User: The target is a nuclear transport factor 2 family protein from Enterobacter. What is its site like?

Target sequence: MIDEIINQFVDYYSEISIRPPHFLDGIYHPDVILTDPFGCYHGLSELKKSLSSLVLKINVRYLLIDEPLINDSSFAITWTLYWSHSLLTLNKVEELNGCTHAYIYNGKVISQVNYYDLGELLYEKIPVLSFAIKKIKKQQNRKP

Starting minibinder: MSDDDDEVVAVFAKYKDGRRSIKVVMADGREIFAWIDDPDDARRLLRLPPKDLAKALEELERRQ

In silico complex, binder last:
Amino acid sequence: MIDEIINQFVDYYSEISIRPPHFLDGIYHPDVILTDPFGCYHGLSELKKSLSSLVLKINVRYLLIDEPLINDSSFAITWTLYWSHSLLTLNKVEELNGCTHAYIYNGKVISQVNYYDLGELLYEKIPVLSFAIKKIKKQQNRKP
Amino acid sequence: MSDDDDEVVAVFAKYKDGRRSIKVVMADGREIFAWIDDPDDARRLLRLPPKDLAKALEELERRQ
């Protein structure tokens, strides 16, 4: 059961550039909470919108998935994203390392956290974006 | 023939049942597939420019 969900998870994200968002219905619980450096997404509908936006903005080549670490009702996958963008990378292939930790409930992912450096993805490539990201981070840090 | 026929339109890297594979889809519809069991080899391949990756994968496919 958990192996099947992991297989579906890996299959979807490996082919994210050609997979329509409705395939997420087989992977995620409707009440899923997904957290990544961009923010926190509540519910499958919100998740679908965020993933559709990401694919349109970045030429995602693929995601290299390493051997999953599996516990009773959770899994963790260390991955490398290989990506390019006409403006951000000048069409050169860049890599982004990350990790995903997910919990499964009733055969579907109910909780997921993606760990990667957002600045490594965006801010180091374009100085204007770097300035905007730094301003956002300073605003958040002023309210400890 | 046209350089556009050698253009890579998609790259899929998968881990399934303890094995890694890479598949490349070319603009003319060709699919090039190879098993890449060593994760360091997979990383070296995936860092290549798309046309170089396709050529390397063709060689690996031929050997398998």
């Amino acid at each position: 059961m958990i192996d099947e969900i992991i297989n579906q998870f890996v299959d979807y994200y490996s082919e994210i550039s050609i997979r329509p968002p409705h395939f997420l219905d087989g992977i995620y619980h409707p009440d899923v909470i997904l957290t990544d450096p961009f923010g926190c997404y509540h519910g499958l509908s919100e998740l679908k919108k965020s993933l559709s936006s990401l694919v349109l903005k970045i030429n995602v080549r693929y995601l290299l998935i390493d051997e999953p670490l599996i516990n009773d009702s959770s899994f963790a996958i260390t991955w490398t994203l290989y990506w390019s963008h006409s403006l951000l990378t000048l069409n050169k292939v860049e890599e982004l390392n990350g990790c995903t930790h997910a919990y499964i409930y009733n055969g579907k992912v109910i909780s997921q956290v993606n760990y990667y450096d957002l600045g490594e993805l965006l801010y180091e490539k374009i100085p204007v974006l770097s300035f905007a990201i730094k301003k956002i981070k300073k605003q958040q840090n002023r309210k400890p | 023939m046209s350089d556009d026929d050698d253009e890579v339109v998609a790259v899929f890297a998968k881990y399934k049942d303890g094995r890694r594979s890479i598949k490349v889809v070319m603009a003319d519809g060709r699919e090039i597939f190879a098993w890449i069991d060593d994760p360091d080899d997979a990383r070296r391949l995936l860092r290549l420019p798309p046309k170089d990756l396709a050529k390397a994968l063709e060689e690996l496919e031929r050997r398998q």

Model: The site spans strands, a helical stretch and loops, mixing hydrophobic side chains with charged, mostly acidic ones. All structures and outcomes here are computational predictions, not measurements. Each variant is compared with the parent, the best design so far.

User: What happens with binder edits Tyr15 to Arg and Lys16 to Arg?

Model: The variant ranks about level with the start, which remains the parent. Both edits lie in the first strand, but neither design has a reliable pose to interpret.

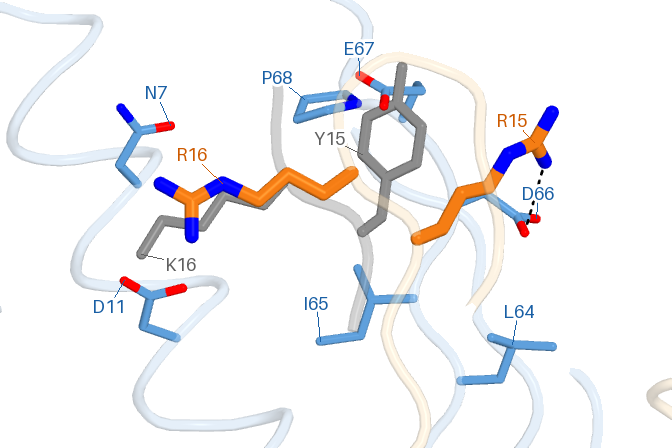
Tyr15 to Arg and Lys16 to Arg, with old side chains gray, new ones orange, and target residues including Asp66 and Glu67 blue. Each close-up shows one of several predicted models, with close polar atoms joined by dashes; some don't hold up in repeat predictions, and the text doesn't count them.

User: And Phe12 to Lys with Tyr15 to Arg?

Model: This pair ranks far better and becomes the parent. A defined pose appears, with binder Lys12 forming salt bridges to target Asp11 and Glu15. Binder Arg15 bridges to target Asp66 and pairs its backbone with Ile65 and Glu67. Charge complementarity plausibly helps, though neither edit is isolated.

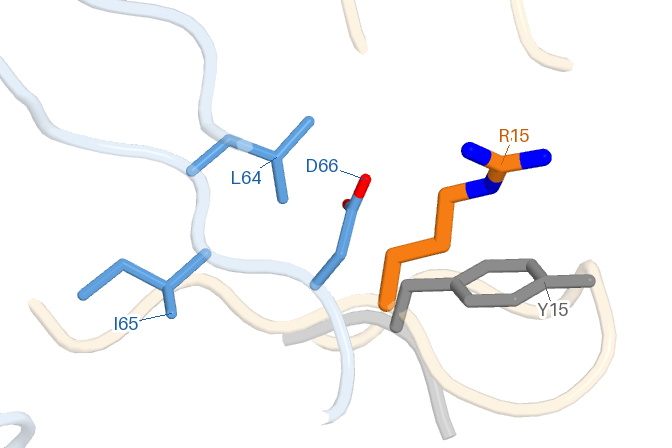
Tyr15 to Arg near target Leu64, Ile65 and Asp66, with the old binder overlaid on the new pose.

User: What about Leu46 to Ala, in the first helix?

Model: It ranks far worse. Leucine rests against target Tyr62, Leu64 and Tyr82, whereas alanine misses Leu64, probably leaving this hydrophobic patch underfilled.

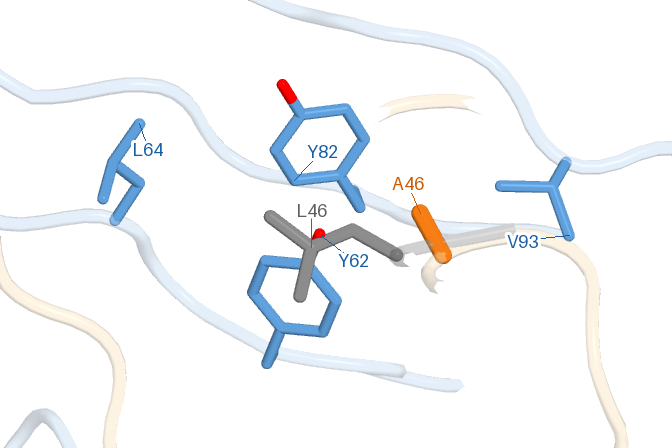
Leu46 to Ala beside target Tyr62, Leu64 and Tyr82.

User: How does Ser2 to Pro fare?

Model: The ranking hardly moves, so serine stays. Neither residue at this loop position keeps a lasting contact with the target.

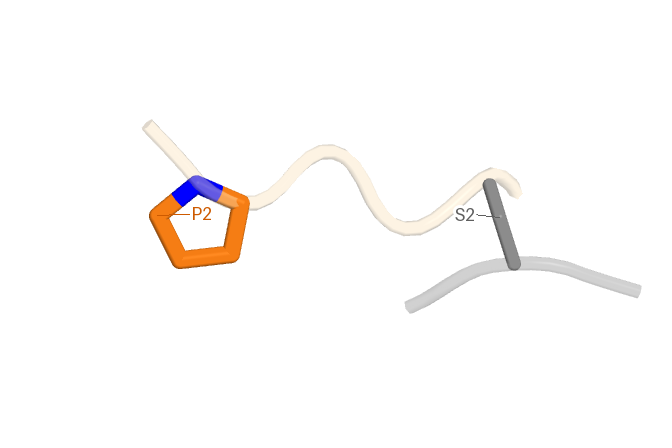
Ser2 to Pro, with the old binder overlaid on the new pose and no target residue nearby.

User: What about Lys12 to Asn with Lys14 to Phe?

Model: They roughly tie with the parent and are not kept. Binder Asn12 trades the salt bridges for a hydrogen bond to target Ser14. Binder Phe14 lies along target Ile65 through Pro68, where lysine makes little contact. Gains and losses may cancel.

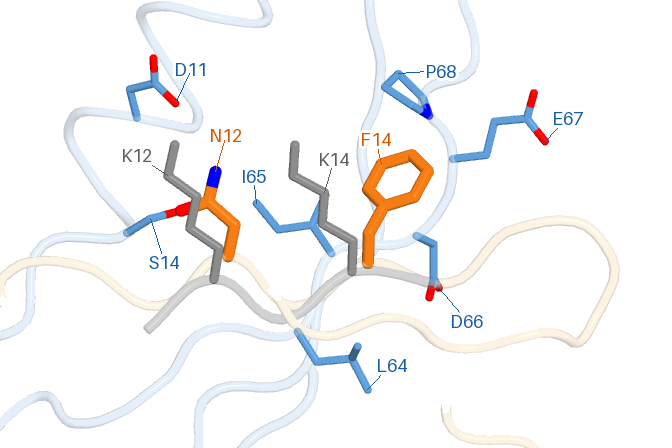
Lys12 to Asn and Lys14 to Phe near target Asp11, Ser14 and Leu64 through Pro68.

User: And Lys12 to Tyr, Ala13 to Arg and Arg15 to Leu?

Model: The variant heavily underperforms in silico, and its placement becomes uncertain. It removes side chains that pair with target Asp11, Glu15 and Asp66 and adds bulk beside Leu64. Any of these could contribute.

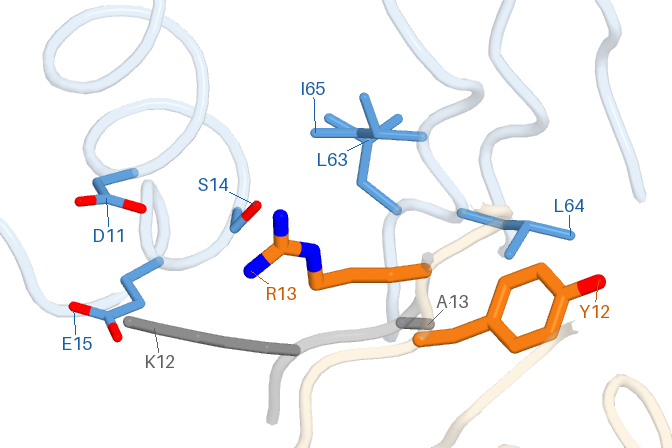
Lys12 to Tyr and Ala13 to Arg, overlaid on the parent's pose near target Asp11, Glu15 and Leu64.

User: What does Leu46 to Phe do?

Model: It ranks far worse. Like alanine, phenylalanine touches target Tyr62 and Tyr82 but loses Leu64. With both a smaller and a larger residue faring poorly, leucine's shape seems to matter.

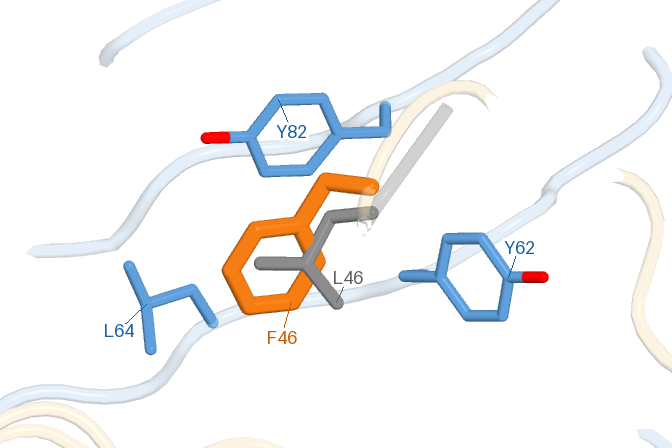
Leu46 to Phe among target Tyr62, Leu64 and Tyr82.

User: How about Ala10 to Tyr with Arg47 to Phe?

Model: This ranks worse. Binder Tyr10 keeps contact with target Glu15 and adds Ile18. In the binder's helix, Phe47 still lies against target Tyr82, Val93 and Glu95 and adds Glu94, but the salt bridge to Glu95 is gone. That loss may outweigh the added packing, though the edits are not separated.

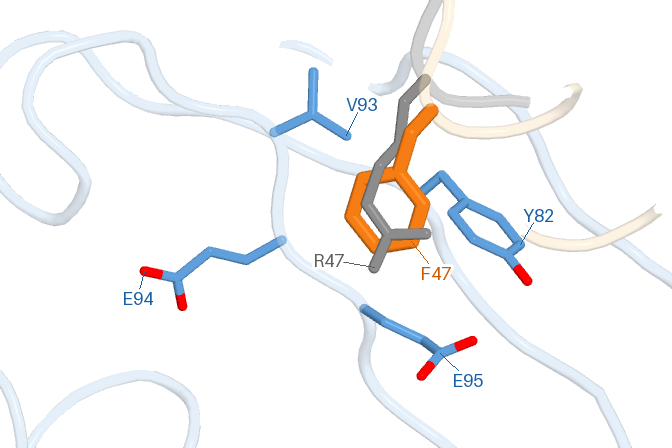
Arg47 to Phe beside target Tyr82, Val93, Glu94 and Glu95.

User: And Lys14 to Arg?

Model: It outperforms the parent in silico and is carried forward. Lysine only grazes target Val10, Leu64 and Ile65, while arginine forms a salt bridge with Asp11 and a hydrogen bond with Ser14. Its broad guanidinium group likely explains the gain, which comes despite binder Leu46 losing touch with target Leu64.

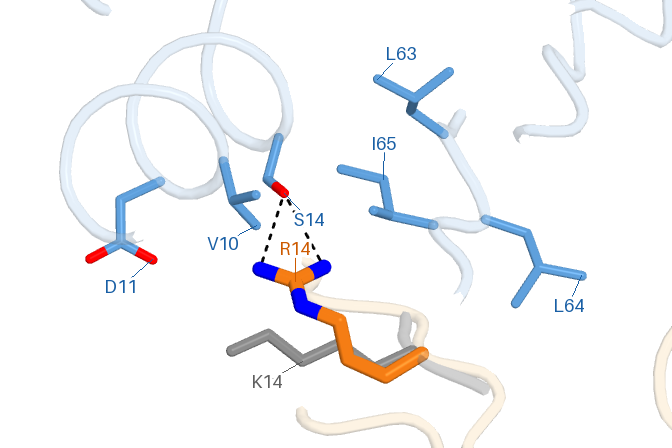
Lys14 to Arg near target Val10, Asp11, Ser14 and Ile65.

User: What about Ala13 to Val?

Model: The variant ranks far worse, with no dependable pose. Alanine sits against target Leu64 while its backbone hydrogen-bonds to Ile65. A branched side chain may crowd this close strand pairing.

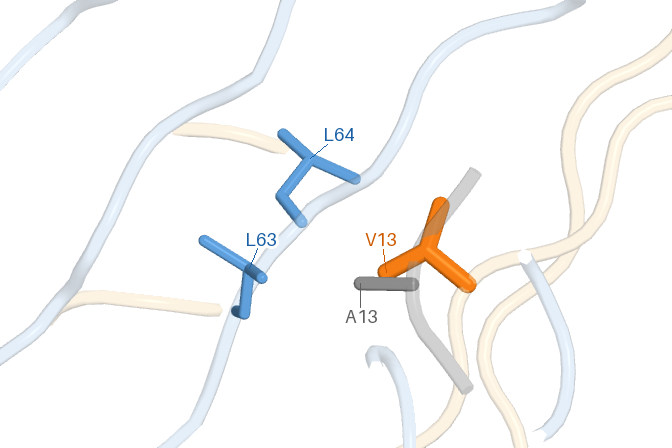
Ala13 to Val beside target Leu63 and Leu64.

User: How do Ala10 to Ser, Arg20 to Tyr and Arg47 to His fare?

Model: Together they rank better, giving a new parent. Binder Ser10 adds a hydrogen bond to target Glu15. On the binder's second strand, Tyr20 packs against target Leu64, which arginine only brushes, and binder Leu46 regains that contact too. Binder His47 stays against target Tyr82 and Val93, replacing the Glu95 salt bridge with a hydrogen bond. Better coverage of Leu64 may help, but no single edit can be credited.

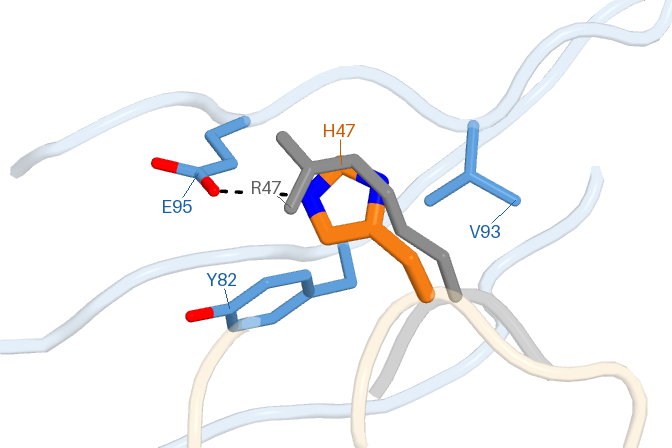
Arg47 to His beside target Tyr82, Val93 and Glu95.

User: And Arg15 to Trp, His47 to Gln and Leu48 to Val?

Model: These underperform by a wide margin in silico. Binder Trp15 loses the salt bridge to target Asp66 and the backbone bond to Glu67. Binder Gln47 still bonds to target Glu95 but leaves Tyr82 and Val93, while the binder's loop residue Val48 preserves the backbone bond to target Tyr62. Contacts also shift elsewhere, so the cause is unresolved.

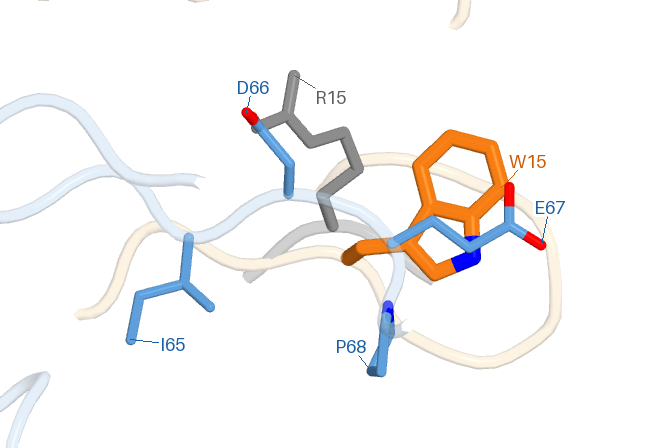
Arg15 to Trp near target Ile65 through Pro68, with the old binder overlaid on the new pose.

User: What does Val11 to Ile do?

Model: It ranks worse. Both side chains reach from the first strand to target Tyr62, so the contacts do not explain the drop.

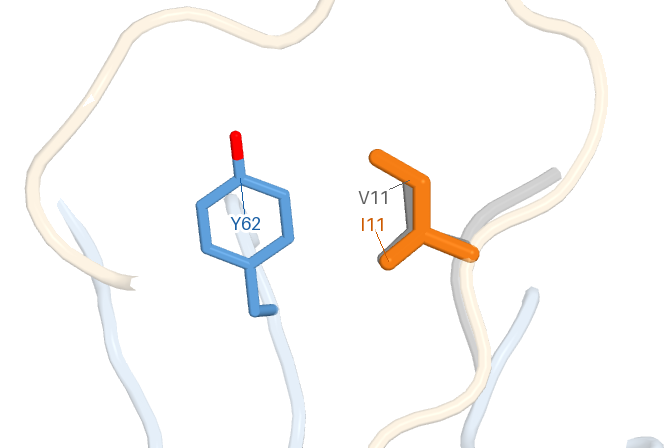
Val11 to Ile beside target Tyr62.

User: And Val9 to Phe?

Model: Its ranking is essentially unchanged, and valine stays. Phenylalanine settles against target Ile18, which valine scarcely reaches, but brings no evident benefit.

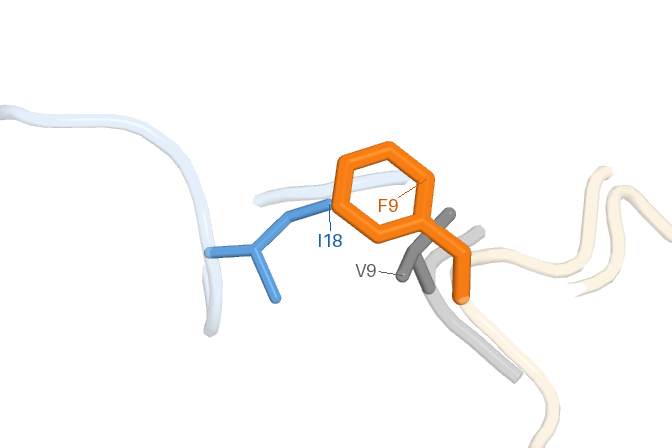
Val9 to Phe beside target Ile18.

User: What about Ala13 to Trp, Arg15 to His and Pro49 to Glu?

Model: The combination ranks far worse. Binder Trp13 adds contact with target Tyr62, but binder Leu46 loses target Leu64. Binder His15 keeps the backbone pairing yet has only a hydrogen bond in place of the salt bridge to target Asp66. The binder's loop position 49 remains peripheral. Crowding or weaker charge pairing could be responsible.

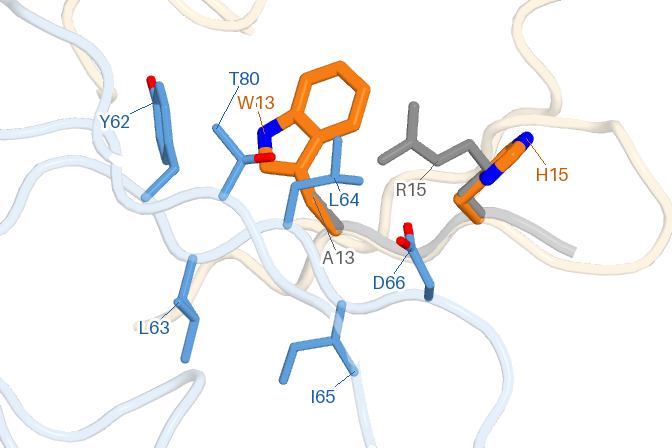
Ala13 to Trp and Arg15 to His near target Tyr62, Leu64 and Asp66.

User: How about Val11 to Glu, Asp17 to Ala and Pro49 to Ile?

Model: In silico, they fall far short, ranking much worse than the parent. Binder Glu11 exchanges packing against target Tyr62 for a salt bridge with Arg61. In the binder's loops, Ala17 removes a negative charge near target Glu67, and Ile49 makes no stable contact. Meanwhile, binder Ser10 loses target Glu15, and binder Lys12 loses its bridge to target Asp11, suggesting a disturbed first strand.

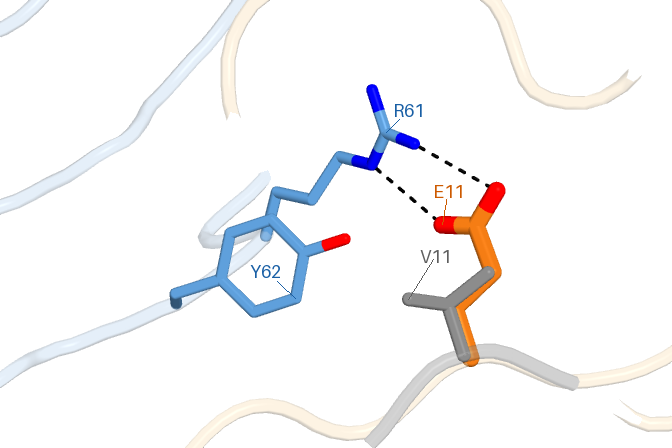
Val11 to Glu near target Arg61 and Tyr62, with the old binder overlaid on the new pose.

User: Which design is best overall?

Model: It carries Ala10 to Ser, Phe12 to Lys, Lys14 to Arg, Tyr15 to Arg, Arg20 to Tyr and Arg47 to His. It ranks far better than the start and has a confidently predicted interface.

Final sequence: MSDDDDEVVSVKARRKDGRYSIKVVMADGREIFAWIDDPDDARRLLHLPPKDLAKALEELERRQ

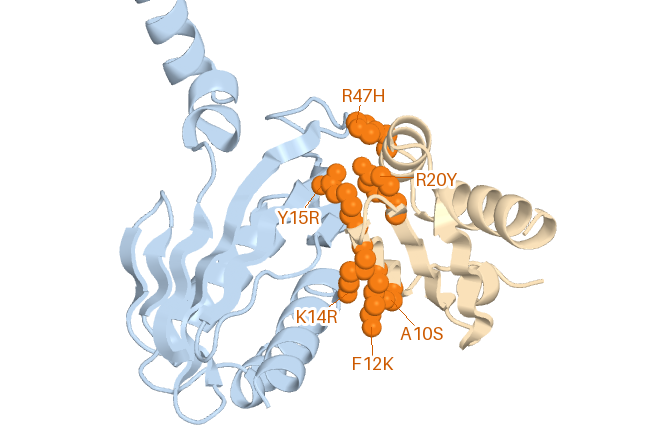
The final complex, with the target pale blue, the binder pale orange and the changed side chains as orange spheres.

User: What does this target want from a binder?

Model: The predictions favor a strand whose backbone, at binder positions 13 and 15, pairs with target Ile65 and Glu67. Along it, they favor positive binder residues Lys12, Arg14 and Arg15 facing target Asp11, Glu15 and Asp66.

The target's Tyr62, Leu64 and Tyr82 patch appears to prefer closely fitted side chains: binder Val11, a small Ala13 and Leu46, with Tyr20 alongside. Polar binder residues Ser10 and His47 supply hydrogen bonds to target Glu15 and Glu95, though their separate worth is unknown.

The predictions argue against enlarging binder positions 11 or 13 and against swapping Leu46 for something small or aromatic. Replacing Arg15 also looks unfavorable, on evidence from combined edits only. Extra aromatic contact alone does not ensure better predicted binding.